Q: The target is the putative DNA-binding transcriptional regulator AlpA from Actinomycetes: MEAQKPEWITQDEYAKVAEVSVSTIKRWAKKGYGPQPHRWGPRRVRYDKAEVLEYLRTGEKCAS

The starting design is an 88-residue minibinder: MSVIEAFRIMEERLKREGRRLDSPELRRIMAELRAAAERSSSAAEYRRAAARIRREHRELMDRLALDDPRQYVAIRALIKGVADLVEQ

This is the structural model for those sequences.
Amino acid sequence: MEAQKPEWITQDEYAKVAEVSVSTIKRWAKKGYGPQPHRWGPRRVRYDKAEVLEYLRTGEKCAS
Amino acid sequence: MSVIEAFRIMEERLKREGRRLDSPELRRIMAELRAAAERSSSAAEYRRAAARIRREHRELMDRLALDDPRQYVAIRALIKGVADLVEQ
């Protein structure tokens, strides 16, 4: 059991961990790849770091 | 465990998970990643070799990230898994 509470990362941080551009992250989201973004407001998009790392490990969507 | 043994374990693990890396367009990069595993004697050496190989195939890696992210992620998972197994 790793972390119990979410560590929230930005879209830029997700792109850095995945080693792709932010444009690629957005394209993945449109196609249904990768974890779902969490919107905290109109210009506030965050990702659960554990979901990102799990996607990068397995290639499967994390629906939790 | 040797780097090449770790590489074979990771290939088999990905295959069992249905994450095949055997398409024709991947043959060269996979052959290079395997050859690097045969030459490398440490996880650090393998990470450096794999990074160089990914840069040499940057157009392919960029295209996979956009058009076939499952294969992009699988290649990254292979490299990380090889290094992790060697270090355990």

Where do they meet?

A: The binder's helix 4 lays P69, Y72 and V73 across a hydrophobic patch that includes target V20, W28, Y33, Y55 and L56. Binder R54 and R76 form salt bridges with target E19, while binder R19, A65 and L66 add backbone hydrogen bonds. All structures and binding changes here are a model's predictions, not measurements. Each design mutates the incumbent, the best binder so far, and residues are the binder's unless labelled as the target's.

Q: What's the verdict on A44R?

A: Neutral, with predicted binding about the same. This helix 3 position makes no lasting target contact as alanine or arginine, so the added charge has no evident partner there. The starting design remains the incumbent.

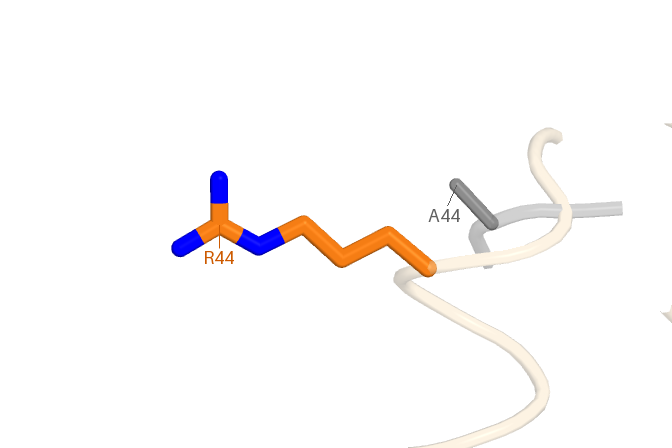
A44R, with the old side chain gray and the new one orange; target residues, blue in close-ups, are too distant to appear. These views use one predicted model apiece and draw its polar contacts as dashes; the text follows the consensus of the predictions, so the two can differ.

Q: Rate L60V with K80H: helps, hurts, or neutral?

A: Helps greatly, by prediction, and both mutations enter the incumbent. Position 60 in helix 3 stays off the target. In helix 4, H80 grazes target E19, where lysine had no stable contact, and R76 stops packing against that glutamate. These small shifts don't explain so large a gain, and neither mutation can be credited alone.

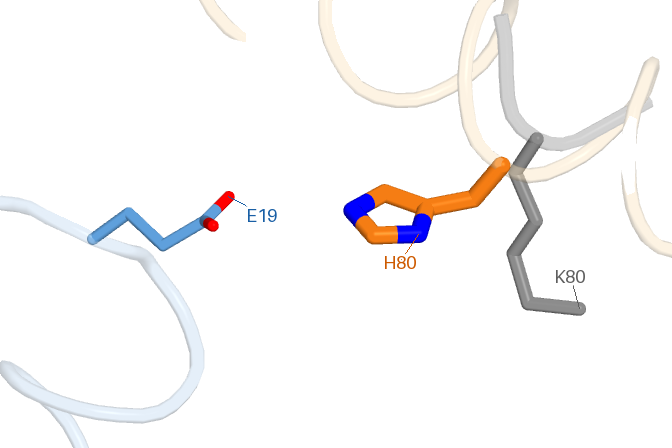
K80H beside target E19.

Q: State how D67L with R70Y alters the interaction with the target.

A: The predicted interaction is greatly diminished. D67 gives up a faint contact with target R27, while position 70 goes from brushing target G59 to resting against target Y33. Losing an acid near an arginine may cost more than the aromatic contact returns, though the two effects aren't separated.

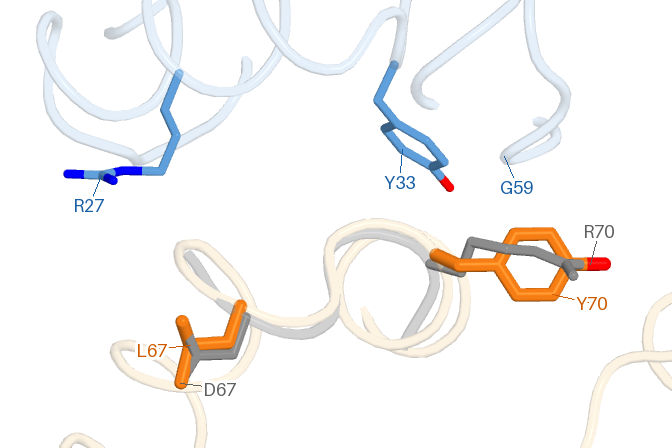
D67L and R70Y with target R27, Y33 and G59.

Q: What's the verdict on Y72M?

A: Unfavourable, with much weaker predicted binding. Y72 lies against target V20 and W28 and hydrogen-bonds to the backbone of target A18 and E19. With methionine, the model cannot place the binder reliably, probably because a flexible chain supplies neither the broad ring nor the hydroxyl.

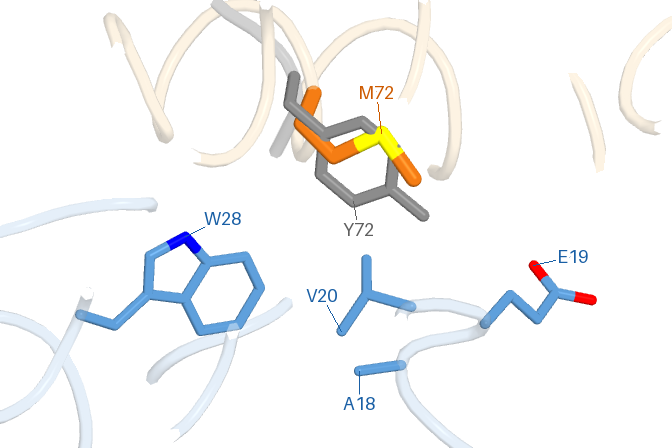
Y72M with target A18, E19, V20 and W28.

Q: Does R19Q with Y72H help, hurt, or do neither?

A: It hurts badly in the prediction, leaving the binding arrangement uncertain. In the incumbent, loop residue R19 hydrogen-bonds to the backbone of target T58. Histidine keeps a ring at 72 but may be too short for tyrosine's backbone bonds; either mutation could contribute.

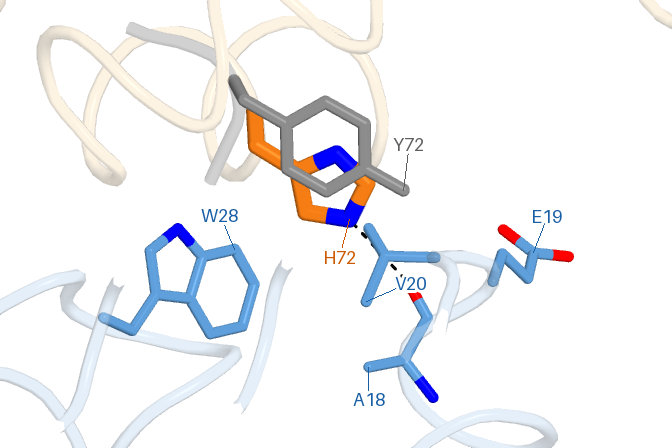
Y72H with target A18, E19, V20 and W28.

Q: How does Y72M with R76H alter the interaction?

A: It is predicted to be far weaker, with no dependable placement. R76 ordinarily hydrogen-bonds to the backbone of target V17, touches target A18 and pairs with target E19. Since Y72M is so damaging alone, this says little about histidine at 76.

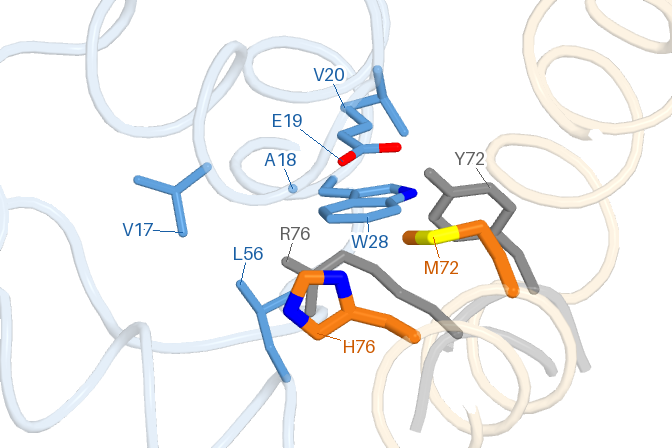
Y72M and R76H with target V17 through V20, W28 and L56.

Q: What's the verdict on Y72M with R76Q?

A: Unfavourable: expected binding falls steeply, and the complex is again uncertain. Glutamine can hydrogen-bond but lacks the charge for a salt bridge with target E19. It fails to rescue a design missing the tyrosine.

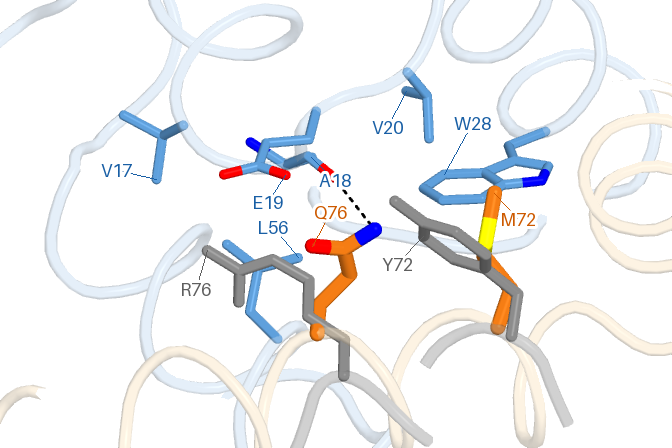
Y72M and R76Q with target V17 through V20, W28 and L56.

Q: Rate A65G with P69W.

A: Hurts severely, according to the model, which finds no convincing fit. In the incumbent, A65's backbone hydrogen-bonds to target W28, and P69 nestles against target W28 and Y33. Glycine may loosen the end of helix 3, and tryptophan may be too bulky for proline's niche.

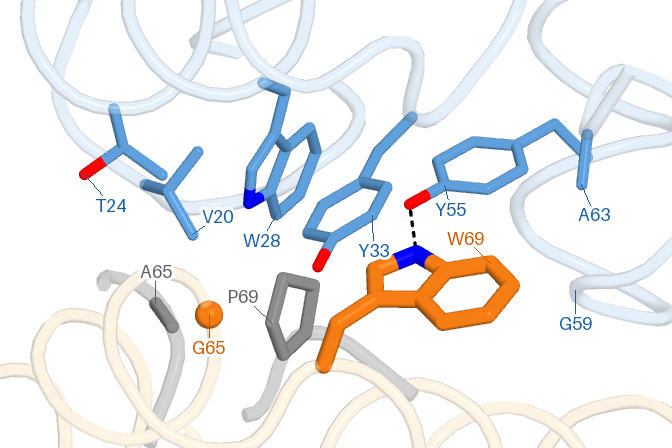
A65G and P69W with nearby target residues, including T24, W28, Y33 and Y55.

Q: State how V73M with R76G alters the interaction.

A: The modelled interaction is sharply diminished. M73 keeps valine's contacts with target Y55 and L56 and adds target W28 and G59, while R54 gains a bond to target E19's backbone. But G76 loses arginine's hold on target V17, A18 and E19. That loss, or glycine's flexibility within a helix, plausibly outweighs the extra packing.

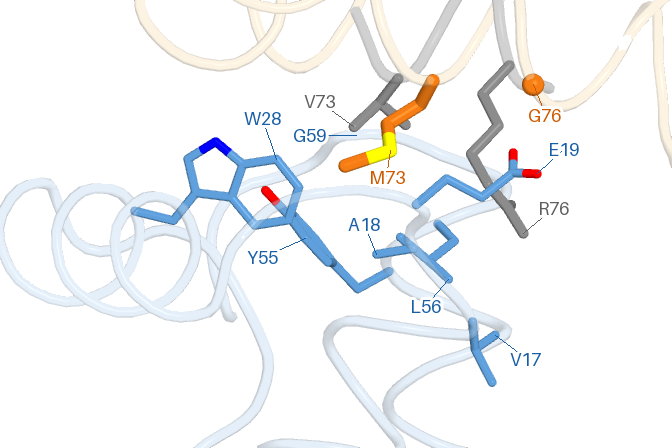
V73M and R76G with target V17, A18, E19, W28, Y55, L56 and G59.

Q: What's the verdict on P69L with A77F?

A: Unfavourable, with far weaker computed binding and no trustworthy arrangement. Both side chains grow: P69 already meets target W28 and Y33, and A77 skims target L56 and R57. Crowding is one possible cause; losing proline's rigidity near the start of helix 4 is another.

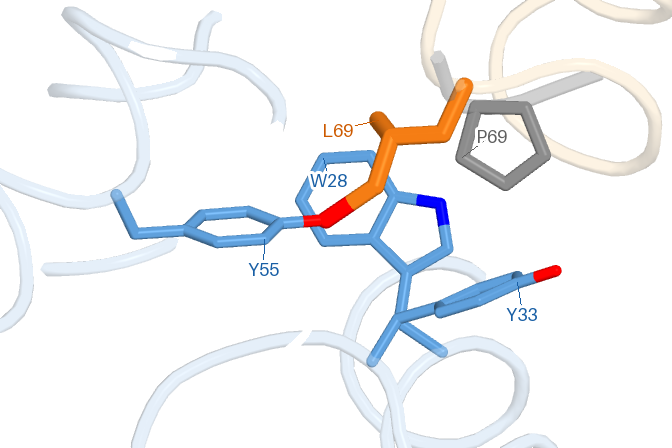
P69L with target W28, Y33 and Y55.

Q: Rate Y72V: helps, hurts, or neutral?

A: Hurts, with a large predicted loss. Valine only grazes target V20, giving up the contact with target W28 and the bonds to the target backbone. R76 gains contact with target L56, while L66 leaves target T24. Hydrophobicity without tyrosine's reach appears insufficient.

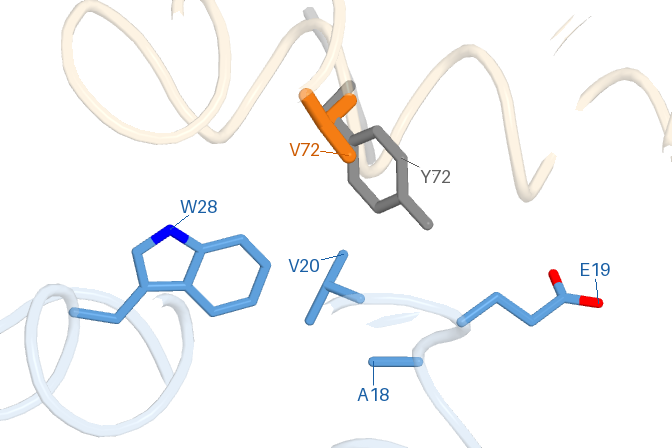
Y72V with target A18, E19, V20 and W28.

Q: How does A65D alter the interaction?

A: It is greatly diminished in the model. Aspartate keeps the backbone bond to target W28 and adds contacts with target V20 and T24. Meanwhile L66 loses target T24, and R70 gains target Y33. The likely cost is pressing a charge, which prefers water, against a largely nonpolar surface.

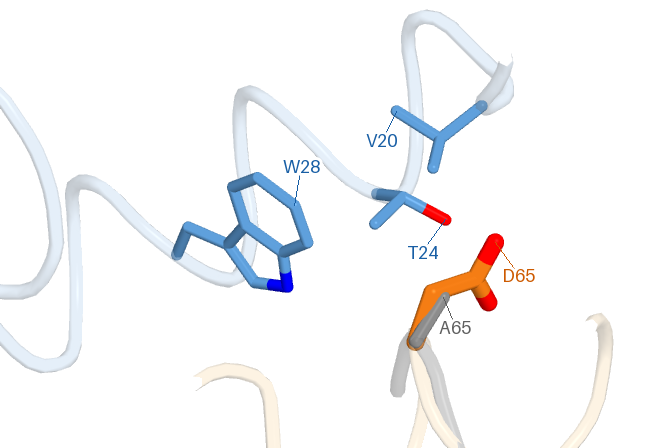
A65D with target V20, T24 and W28.

Q: What's the verdict on R76H alone?

A: Favourable: predicted binding improves greatly, and this design becomes the incumbent. Histidine keeps the bond to target V17's backbone and the contact with target A18. It trades the salt bridge with target E19 for a hydrogen bond and fits against target E19 and L56, while R54 gains a bond to target E19's backbone. A compact polar ring seems to suit this spot better than a long charged chain, a benefit unseen alongside Y72M.

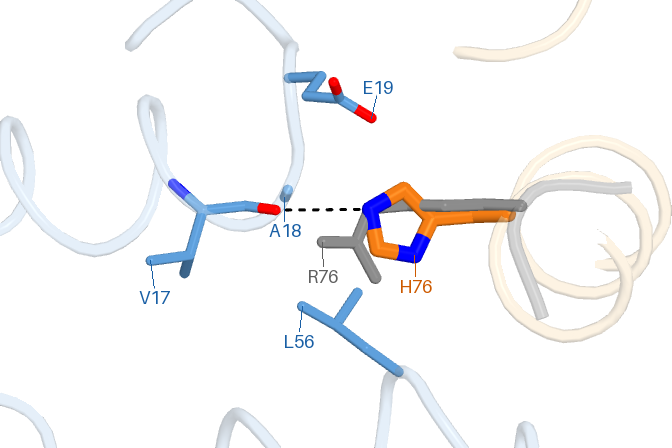
R76H with target V17, A18, E19 and L56.

Q: Rate L66W with H76M.

A: Hurts substantially, by prediction. W66 retains leucine's contacts with target T24 and R27, adding target S23 and a backbone bond to target R27; D84 also pairs with target R57. However, M76 loses histidine's hydrogen bonds and close fit, R54 loses its bond to the target backbone, and R19 loosens its hold. Those losses may dominate.

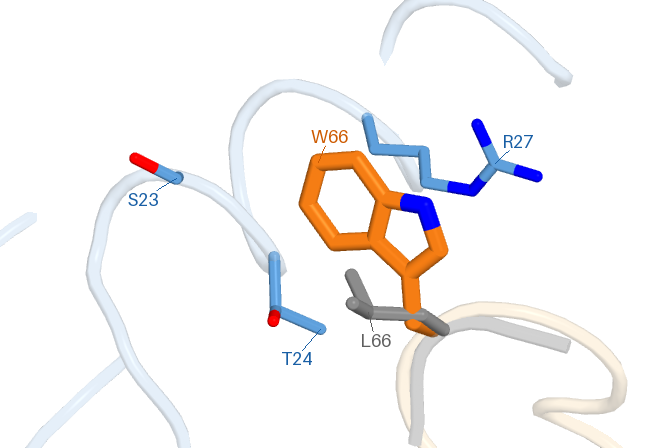
L66W with target S23, T24 and R27.

Q: State how R70A with Q71D alters the interaction.

A: The computed interaction is much diminished. Alanine removes a possible repulsion from target K61 but also the packing against target Y33, and position 71 has no stable contact either way. R19 lets go of target R57 and T58. New contacts from E17 to target E60 and D84 to target R57 apparently don't compensate.

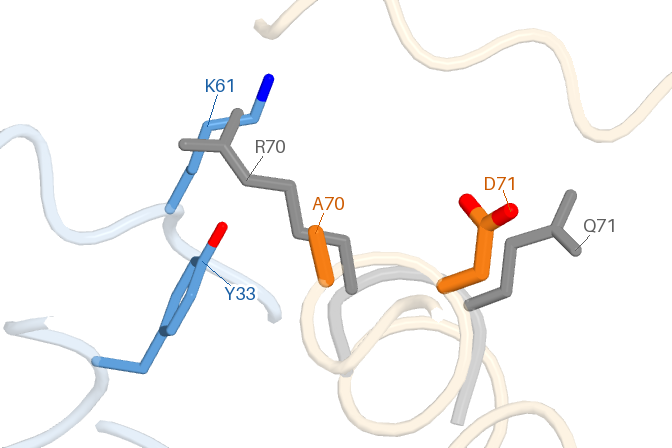
R70A and Q71D with target Y33 and K61.

Q: What's the verdict on R54Y with H76V?

A: Unfavourable, with far weaker expected binding and no reliable placement. R54 and H76 both grip target E19 in the incumbent. Tyrosine lacks the positive charge and valine's side chain cannot hydrogen-bond, so that glutamate probably loses support from both.

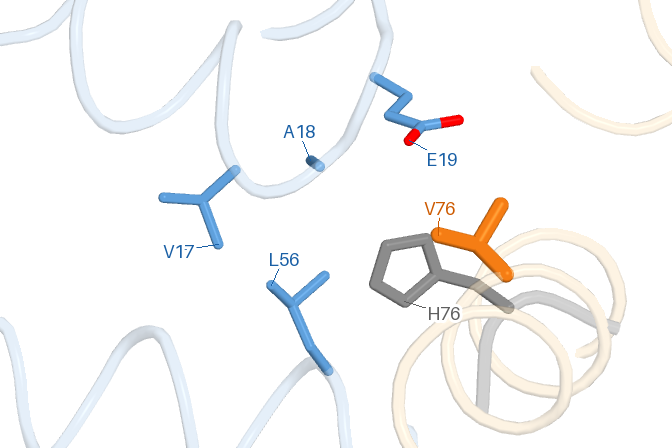
H76V with target V17, A18, E19 and L56.

Q: Rate E25G with A31R: helps, hurts, or neutral?

A: Helps, in the prediction, and both mutations join the incumbent. Neither position 25, in a loop, nor 31, in helix 2, holds the target before or after, so contacts don't explain the gain. An effect on the binder's own shape or charge is possible.

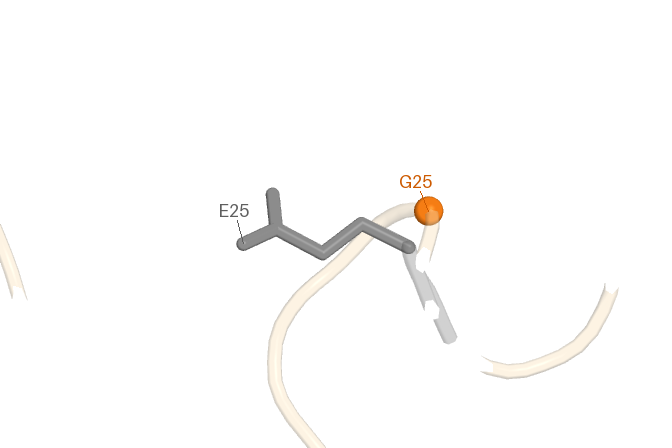
E25G, with no target residue near enough to draw.

Q: How does L14I with R70K alter the interaction?

A: It leaves the predicted interaction essentially unaltered, so the incumbent stays. Position 14 in helix 1 remains off the interface. Lysine leans against target Y33 as arginine does, suggesting that either long, basic side chain serves.

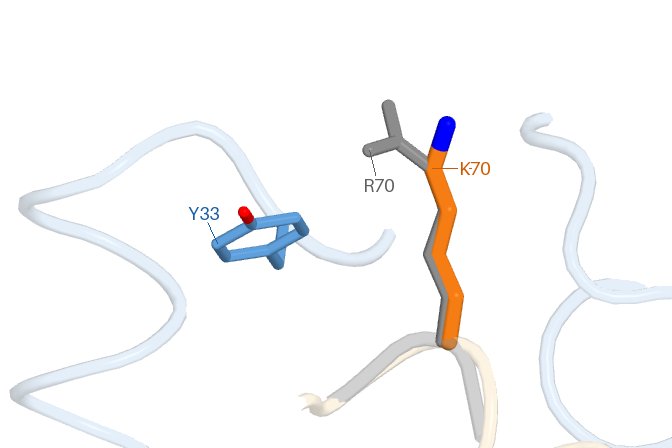
R70K beside target Y33.

Q: What's the verdict on Y72F with A77L?

A: Unfavourable: modelled binding drops sharply. F72 still meets target V20 and W28 but has no hydroxyl for the backbone of target A18 and E19. L77 touches target R57 as alanine does, while R70 and V73 shift from target Y33 and W28, respectively, to target G59. The missing hydroxyl is a likely cause, though leucine's bulk may contribute.

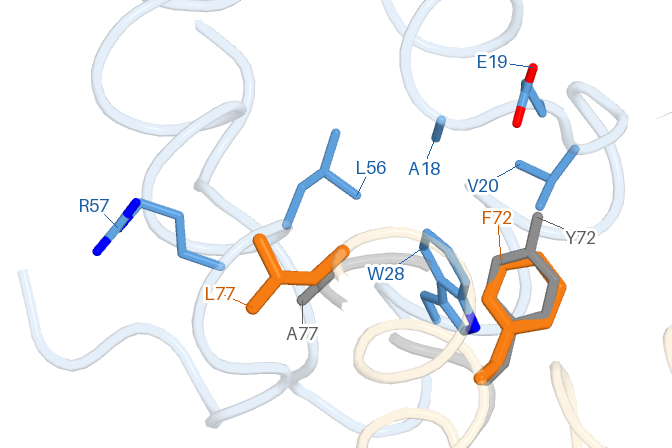
Y72F and A77L with target A18, E19, V20, W28, L56 and R57.

Q: Which design is best overall?

A: The incumbent carrying E25G, A31R, L60V, R76H and K80H is predicted to bind far better than the start, with a confidently modelled interface: MSVIEAFRIMEERLKREGRRLDSPGLRRIMRELRAAAERSSSAAEYRRAAARIRREHREVMDRLALDDPRQYVAIHALIHGVADLVEQ

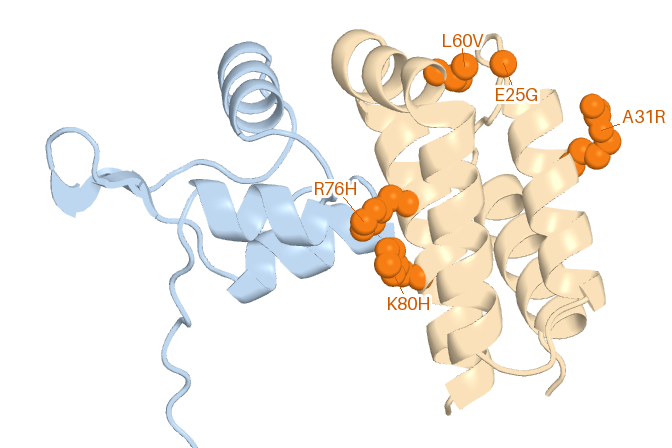
The final complex, with the target pale blue, the binder pale orange and the mutated side chains as orange spheres.

Q: What does this target want from a binder?

A: The predictions favour tyrosine at 72, with its ring against target V20 and W28 and its hydroxyl reaching the target backbone. Around target E19 they favour polar partners: histidine over arginine at 76, supported by R54 and by H80, which hydrogen-bonds to that glutamate in the final design.

Compact A65, P69, V73 and A77, together with L66, cover the neighbouring surface. Arginine or lysine at 70 lies along target Y33, and R19 holds the backbone of target R57 and T58. Most of these positions change only in paired mutations, so their individual needs are less certain.

The predictions argue against replacing Y72 or putting an acid at 65 and, more tentatively, against adding bulk at 69 or 77 or removing hydrogen bonding at 76. Extra packing elsewhere does not appear to repay the loss of well-placed polar contacts along target V17 to E19.